The target was a Fic family toxin, the toxin component of a toxin-antitoxin system from Veillonellaceae.

Target sequence: MGNDLYPSLYDKAAQLCYGIANNHPFIDGNKRTALHSMYVYLIINGYDITASQQDVENLIINVAAGNITNTELAYWLKVNTKEITRN

Starting nanobody, numbered sequentially along the chain: EVQLVESGGGLVQPGGSLRLSCAASGGTFSTFVIGWFRQAPGKEREFVAAIIVEDGFTAYADSVKGRFTISADNSKNTAYLQMNSLKPEDTAVYYCAKLGFGEDNDWGQGTLVTVSS

Folding the sequences together gives this model.
């Protein structure tokens, strides 16, 4: 149920990542910039990523390679994020 | 088991400046994402600024853009929040947090900033 709360957030985060990863041909920094921009967008909106850093890096590699669509990326984010909370 | 300690808070007049520090121990600081958050009395905690230490990528809340600057010093395992042109509405307890993939967030205990005549 909580997984469906902010679908536009995940759509916008995916669009940002996809645009950076795919609109500039592979320069070594593009994947890192795409990851960081997507992640910071989530943090500003109060969300953190629950998957490991390696899983996120592999995800970005697949986005850049054309193996993952923007819609698939948005769904992955929906499943792999959580609200930032203080204990 | 990252530990974070904030310092540098205090009382300052409107238009004044303060620099907050967030000293980290444990982990590998160069891999951290450090965020500053604040909570004013009776309000929810809100995002202020973040830095990805590895490459210096920064982000700011609209309410502090142009006035606050986040930075990090790897040699000191410390992130900083330079706060200029302070306003009464900046009054809050400021917290730093280590954000991260697949881990619980680590938080400091907070440092109070009061902006008042």
């Amino acid at each position: 149920m909580g997984n469906d709360l902010y679908p536009s957030l995940y759509d916008k985060a995916a669009q940002l990542c996809y645009g950076i990863a795919n609109n500039h041909p592979f320069i070594d920094g593009n994947k890192r910039t795409a990851l960081h921009s997507m992640y910071v967008y989530l943090i500003i909106n109060g969300y953190d990523i629950t998957a490991s850093q390696q899983d996120v890096e592999n995800l970005i590699i697949n986005v850049a390679a054309g193996n993952i669509t923007n819609t698939e990326l948005a769904y992955w984010l929906k499943v792999n994020t959580k609200e930032i909370t203080r204990n | 088991e990252v530990q974070l300690v904030e310092s540098g808070g205090g009382l300052v007049q409107p238009g004044g400046s303060l620099r907050l520090s967030c000293a980290a121990s444990g982990g590998t600081f160069s891999t951290f994402v450090i965020g500053w958050f604040r909570q004013a009395p009776g309000k929810e905690r809100e995002f202020v600024a973040a830095i990805i230490v590895e490459d210096g990528f920064t982000a700011y809340a609209d309410s502090v853009k142009g006035r606050f600057t986040i930075s990090a010093d790897n040699s000191k395992n410390t992130a900083y929040l330079q706060m200029n042109s302070l306003k009464p509405e900046d009054t809050a307890v400021y917290y730093c947090a280590k954000l991260g993939f697949g881990e619980d967030n680590d938080w400091g205990q907070g440092t109070l900033v009061t902006v008042s005549s």

All structures and all shifts in binding described here were computed, not measured.

The first candidate combined Ile52Leu and Glu54Phe in CDR2 with Gly100Gln in CDR3, and was a far poorer predicted binder than its parent, the starting nanobody. In the parent, Ile52 lay against the target's His36 and Val40, Glu54 formed a salt bridge with Arg32, and the Gly100 backbone hydrogen-bonded to Tyr39 and Asp48. The candidate could not be placed reliably on the target, and no single change could be blamed.

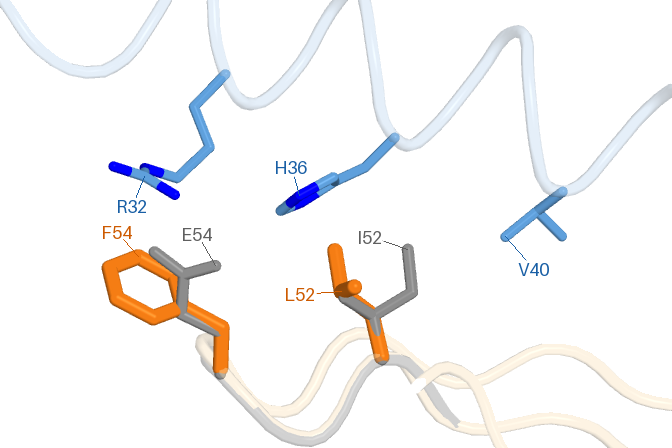
Ile52Leu and Glu54Phe overlaid on the parent's pose near Arg32, His36 and Val40, with old side chains gray, new ones orange and target residues blue. The close-ups each come from a single predicted structure, whose polar contacts are dashed; the text counts only contacts that most of the models share.

Val33Thr, in CDR1, left computed binding about level. Threonine is close to valine in size and shape, and it rested against the target's Tyr39 just as valine had. The change was not kept.

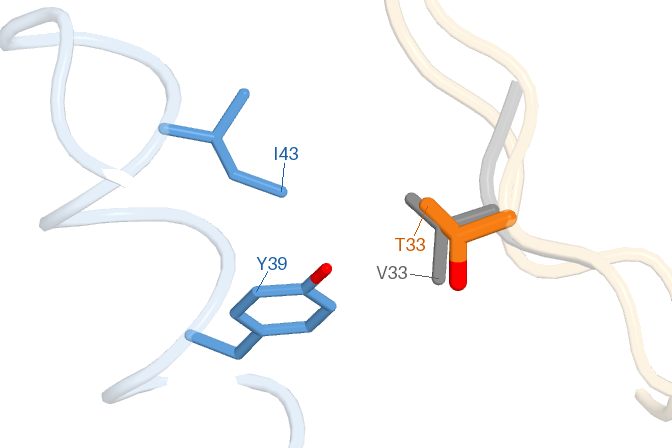
Val33Thr beside the target's Tyr39 and Ile43.

With Asn105Arg in CDR3, computed binding went down sharply. Asparagine had hydrogen-bonded to the target's Asp48. Arginine can in principle pair with an aspartate, but no dependable complex emerged, perhaps because the long, charged side chain did not fit there.

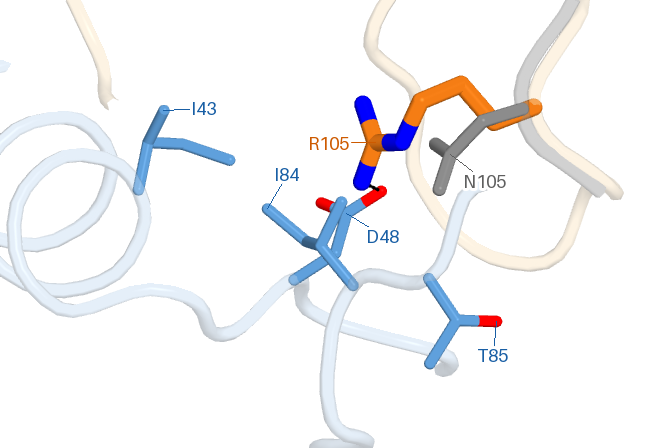
Asn105Arg with the target's Ile43, Asp48, Ile84 and Thr85.

Leu99Trp, Gly100Asn and Gly102Arg, all in CDR3, were together expected to reduce affinity greatly. Leu99 had touched the target's Ile43, while the glycines bonded through their backbones, Gly102 to the main chain of Ile49, Thr50 and Ala51. Added bulk throughout this closely held stretch may have crowded it, though the uncertain model could not show that.

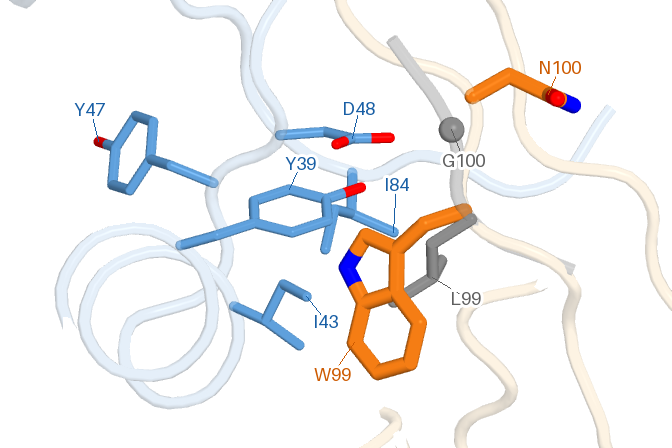
Leu99Trp and Gly100Asn on the parent's pose, near the target's Tyr39, Ile43 and Asp48.

Phe57Tyr in CDR2 made little difference to predicted binding and was set aside. The ring still covered the target's His36 and Val40, although it no longer reached Ser37. The extra hydroxyl gained no hydrogen bond to the target, suggesting that the ring did the useful work.

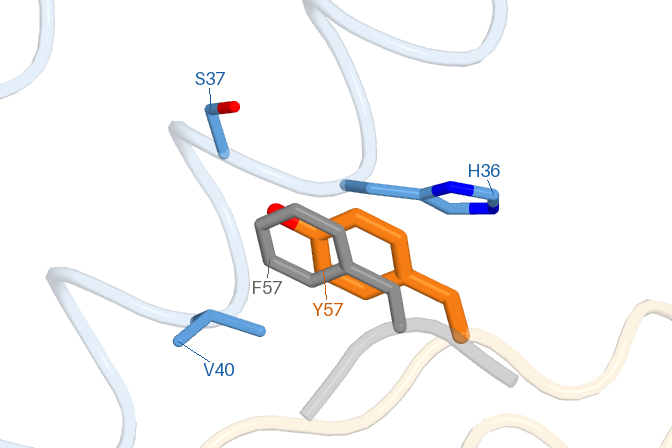
Phe57Tyr against the target's His36, Ser37 and Val40.

A candidate carrying Gly100Asn, Phe101Gln and Glu103Gln in CDR3 scored far below the parent. Phe101 had lain across the target's Ser52, Gln53 and Val56, and the Glu103 backbone had bonded to Lys82. The changes removed a ring, a charge and a flexible glycine at once, and without a trustworthy structure their effects could not be separated.

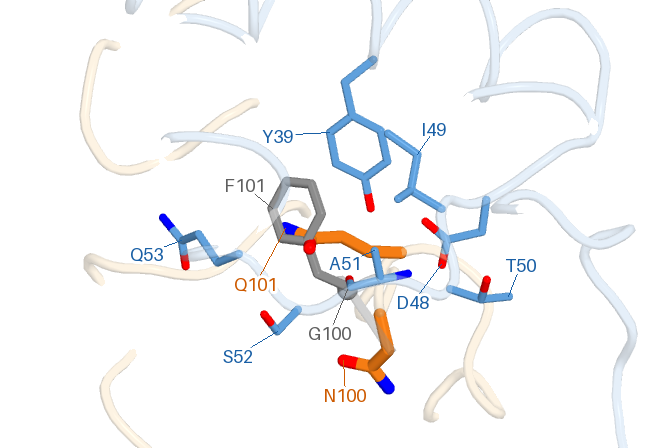
Phe101Gln and Gly100Asn on the parent's pose, with the target's Tyr39 and Asp48 through Gln53.

Leu99Thr in CDR3 gave a poorer predicted binder. Threonine kept the contact with the target's Ile43 and added both packing and a hydrogen bond with Tyr39. Elsewhere, however, the binder's Ala59 lost touch with Val40 and its Glu103 lost the backbone bond to Lys82. The local gain apparently did not pay for a looser fit overall.

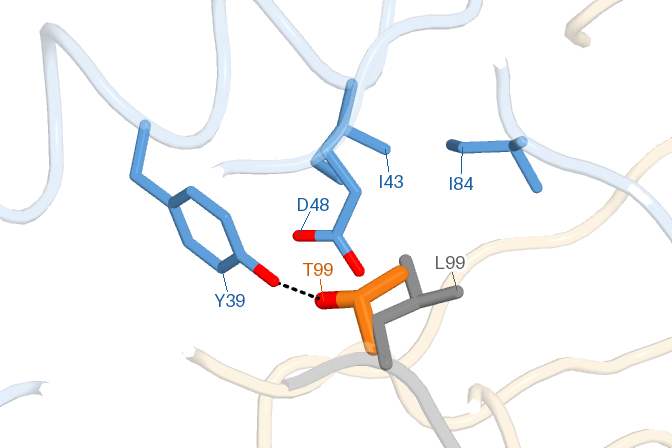
Leu99Thr among the target's Tyr39, Ile43, Asp48 and Ile84.

Val33Thr, Ile52Thr and Gly100Lys, spanning all three CDRs, sent computed binding far down. The model did not settle on a binding position. Since Val33Thr had been neutral alone, the likelier causes were a more polar residue facing the target's Val40, a long side chain where the binder's backbone met Tyr39 and Asp48, or both.

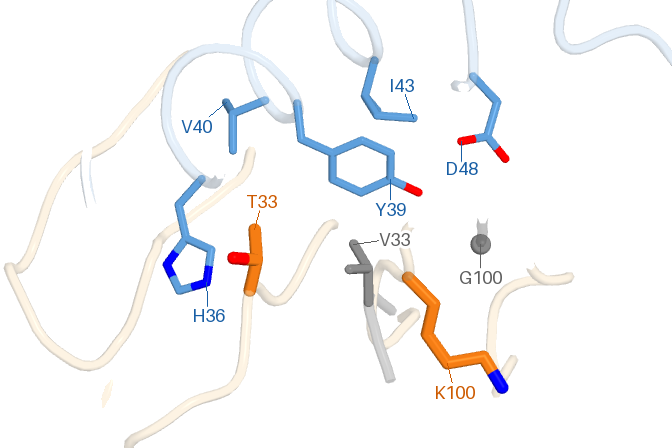
Gly100Lys and Val33Thr near the target's Tyr39, Ile43 and Asp48.

Ile52Gly and Glu54Ser in CDR2, with Glu103Arg in CDR3, were expected to weaken binding severely. They removed the side chains that had met the target's His36, Val40 and Arg32, and put a positive charge near Lys82. Any of these could have mattered, and the predicted complex was too doubtful to say which.

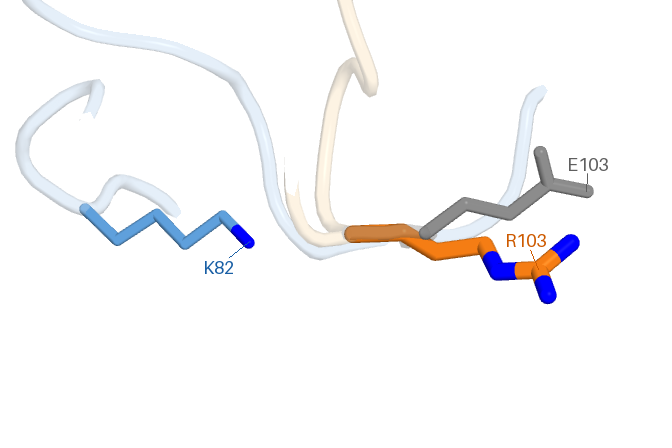
Glu103Arg on the parent's pose, beside the target's Lys82.

Gly100Asp alone produced a much poorer predicted binder, with no convincing placement on the target. Glycine had brought the CDR3 backbone within bonding distance of the target's Tyr39 and Asp48. Charge repulsion from Asp48 was possible, but the earlier candidates with neutral or positive residues here also fared badly, so a lack of room or a need for glycine's flexibility seemed the broader explanation.

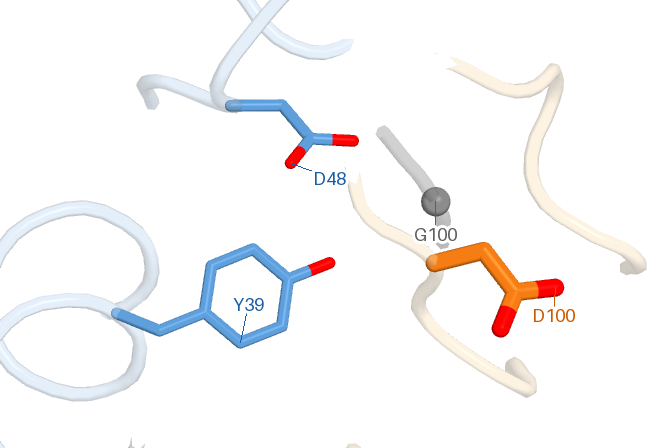
Gly100Asp next to the target's Tyr39 and Asp48.

After Ile52Ser in CDR2, computed binding fell steeply. Isoleucine had offered a branched, nonpolar surface to His36 and Val40 on a target helix, which small, polar serine could hardly replace. No reliable structure was available to confirm this, but the one change was enough to cause the drop.

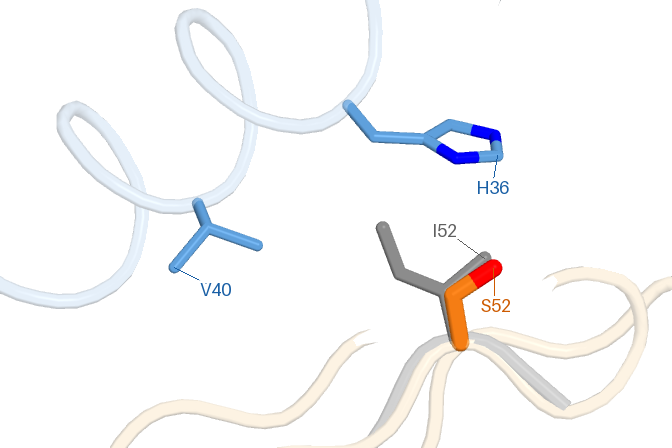
Ile52Ser on the parent's pose, facing the target's His36 and Val40.

The combination of Ala59Phe in CDR2 with Gly100Pro and Phe101Tyr in CDR3 scored well below the parent, by a large margin. Ala59 had sat close to the target's Val40 and Ile44, where a ring might not fit. Proline lacks a backbone NH and restricts the chain, making it an unlikely substitute for Gly100. The docking was too uncertain to judge Phe101Tyr itself.

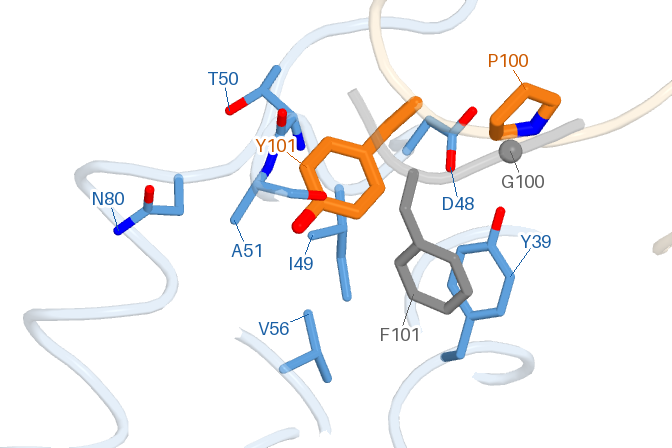
Phe101Tyr and Gly100Pro on the parent's pose, near the target's Tyr39, Asp48, Ile49 and Val56.

Ile52Tyr and Phe57Thr in CDR2, plus Leu99Arg in CDR3, greatly reduced predicted affinity. All three original side chains were hydrophobic and had rested on the target helix bearing His36, Val40 and Ile43. Replacements of different size and greater polarity probably suited that surface badly, although no credible binding mode was found.

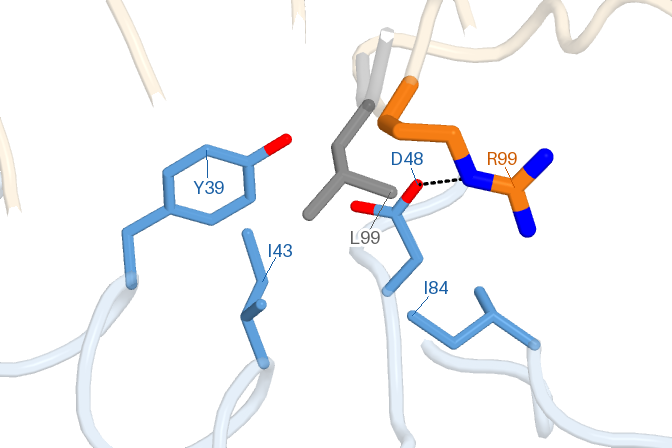
Leu99Arg near the target's Tyr39, Ile43, Asp48 and Ile84.

For Val33Ile in CDR1 with Glu103Asp and Asn105Arg in CDR3, computed binding again went far down, and the nanobody's position was unresolved. Asn105Arg had done as much alone, so little could be learned about a larger residue against the target's Tyr39 or a shorter acid near Lys82.

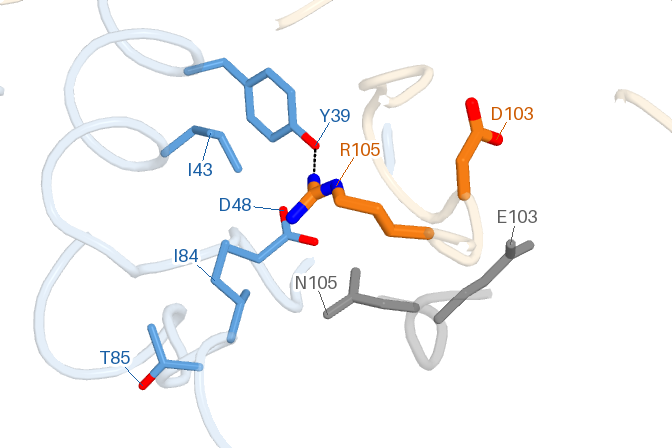
Asn105Arg and Glu103Asp, with the target's Tyr39, Asp48, Ile84 and Thr85.

Phe101His, Gly102Gln and Asn105Pro in CDR3 together made a better predicted binder, which became the new parent. His101 retained phenylalanine's contacts with the target's Ser52, Gln53 and Val56, and added hydrogen bonds to the main chain of Ile49, Ala51 and Gln53. Gln102 gave up glycine's backbone bonds and only grazed Ile49 and Thr50. Pro105 lost the bond to Asp48 and brushed Ile84 and Thr85. Meanwhile, the binder's Glu103 exchanged its backbone bond to Lys82 for a salt bridge. The loop seemed to have found new anchors, but the gain could not be assigned to any one change.

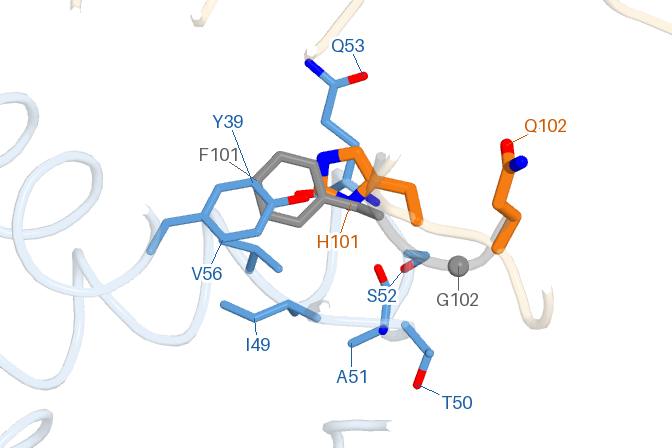
Phe101His and Gly102Gln along the target's Ile49 through Gln53 and Val56.

Val33Thr, tried on this new parent, was expected to enhance affinity and was carried forward. Threonine lay against the target's Tyr39 as valine had, so the contacts did not explain the gain. The same change had been neutral earlier, suggesting that its value depended on the altered CDR3.

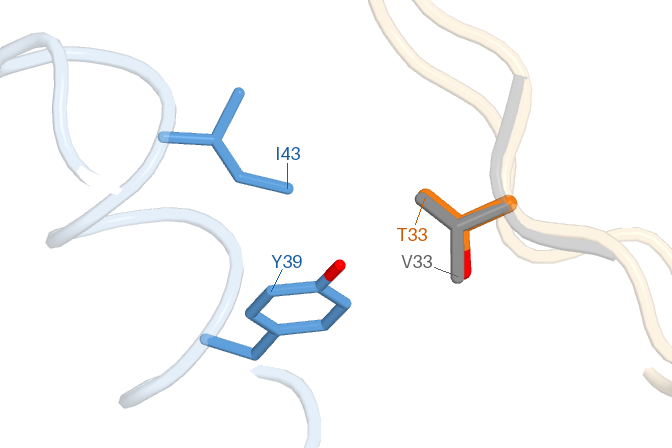
Val33Thr with the target's Tyr39 and Ile43.

Asp104Glu in CDR3 scored about even with the parent and was not adopted. Both acids formed a salt bridge with the target's Lys82, whose flexible side chain could presumably accommodate either length.

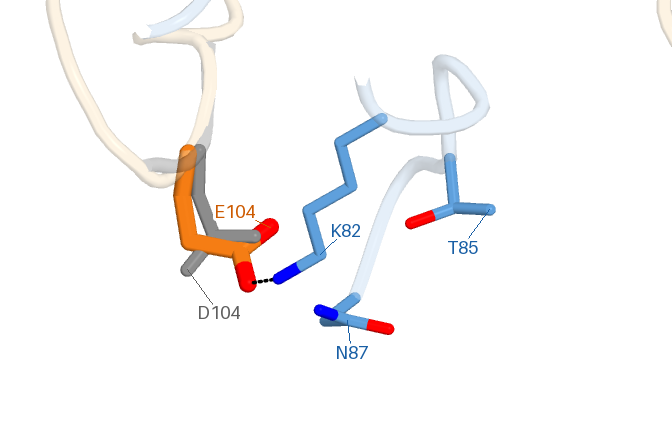
Asp104Glu near the target's Lys82, Thr85 and Asn87.

Thr33Ile in CDR1, Asp55Gln in CDR2 and Gln102Ser in CDR3 yielded a far poorer predicted binder. Ile33 still met the target's Tyr39, Gln55 kept the hydrogen bond to His36 while also leaning on it and Arg32, and Ser102 remained peripheral. The binder's His101 gained contact and a hydrogen bond with Tyr39, but Gly100 lost its backbone bond to that residue. That shift, or the loss of an acid near Arg32, may have outweighed the added contacts.

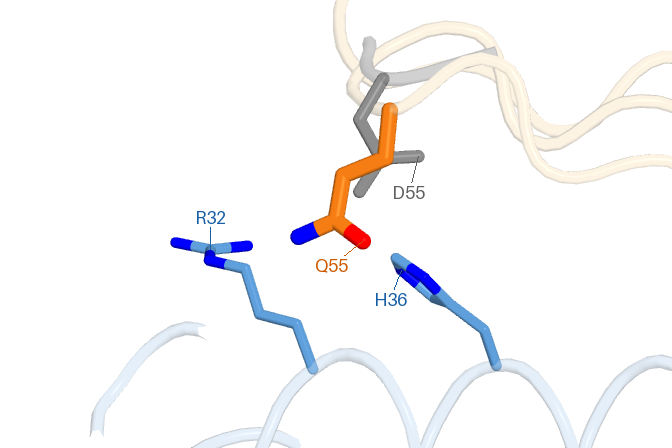
Asp55Gln beside the target's Arg32 and His36.

Glu103Ser in CDR3 was expected to reduce affinity drastically. Short, uncharged serine scarcely reached the target's Lys82, and the salt bridge disappeared. The binder's Gln102 picked up contact with Ser52, but Gly100 lost its bond to Tyr39, and His101 lost those to Ile49 and Ala51. The glutamate therefore appeared to help hold the whole loop in place.

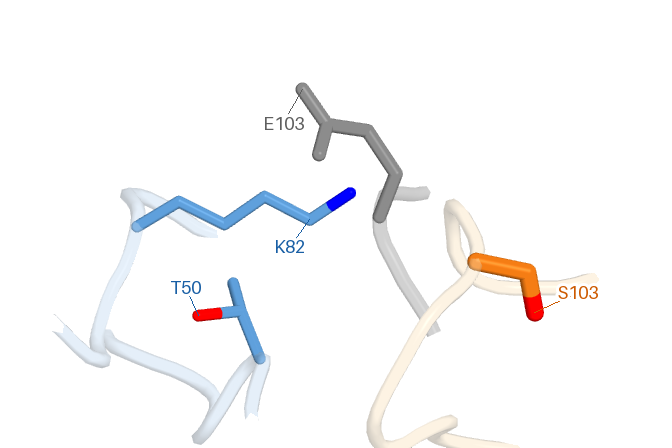
Glu103Ser with the target's Thr50 and Lys82.

The best design overall carried Val33Thr, Phe101His, Gly102Gln and Asn105Pro. It was a far better predicted binder than the starting nanobody, though its modelled interface was only moderately confident.

Final sequence: EVQLVESGGGLVQPGGSLRLSCAASGGTFSTFTIGWFRQAPGKEREFVAAIIVEDGFTAYADSVKGRFTISADNSKNTAYLQMNSLKPEDTAVYYCAKLGHQEDPDWGQGTLVTVSS

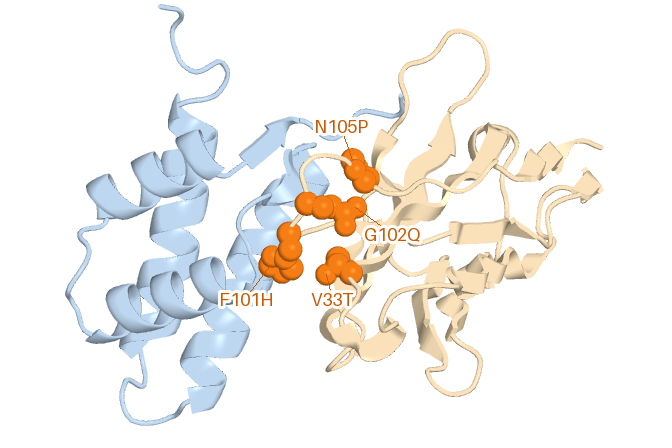
The final complex, with the target pale blue, the binder pale orange and the side chains that differ from the start shown as orange spheres.

Against this target, the predictions favored hydrophobic cover for the helix running from His36 to Ile44. The binder supplied it with Ile52, an aromatic ring at 57, Leu99 and framework Phe47, with a small threonine at 33 against the target's Tyr39. Framework Trp107 covered the target's Ile84 to Arg86 in both the starting and final models, though it was never varied.

In CDR3, the predictions favored glycine at 100, bonding through its backbone to the target's Tyr39 and Asp48, and the combination of His101, Gln102 and Pro105, in which histidine gripped the main chain at Ile49 and Ala51. They also favored acids facing the target's Lys82: glutamate at 103, and either aspartate or glutamate at 104. They argued against any side chain tried at 100, small polar residues at 52 or 99, arginine at 105 and serine at 103. New contacts did not improve computed binding when the backbone bonds around Gly100 were lost along the way.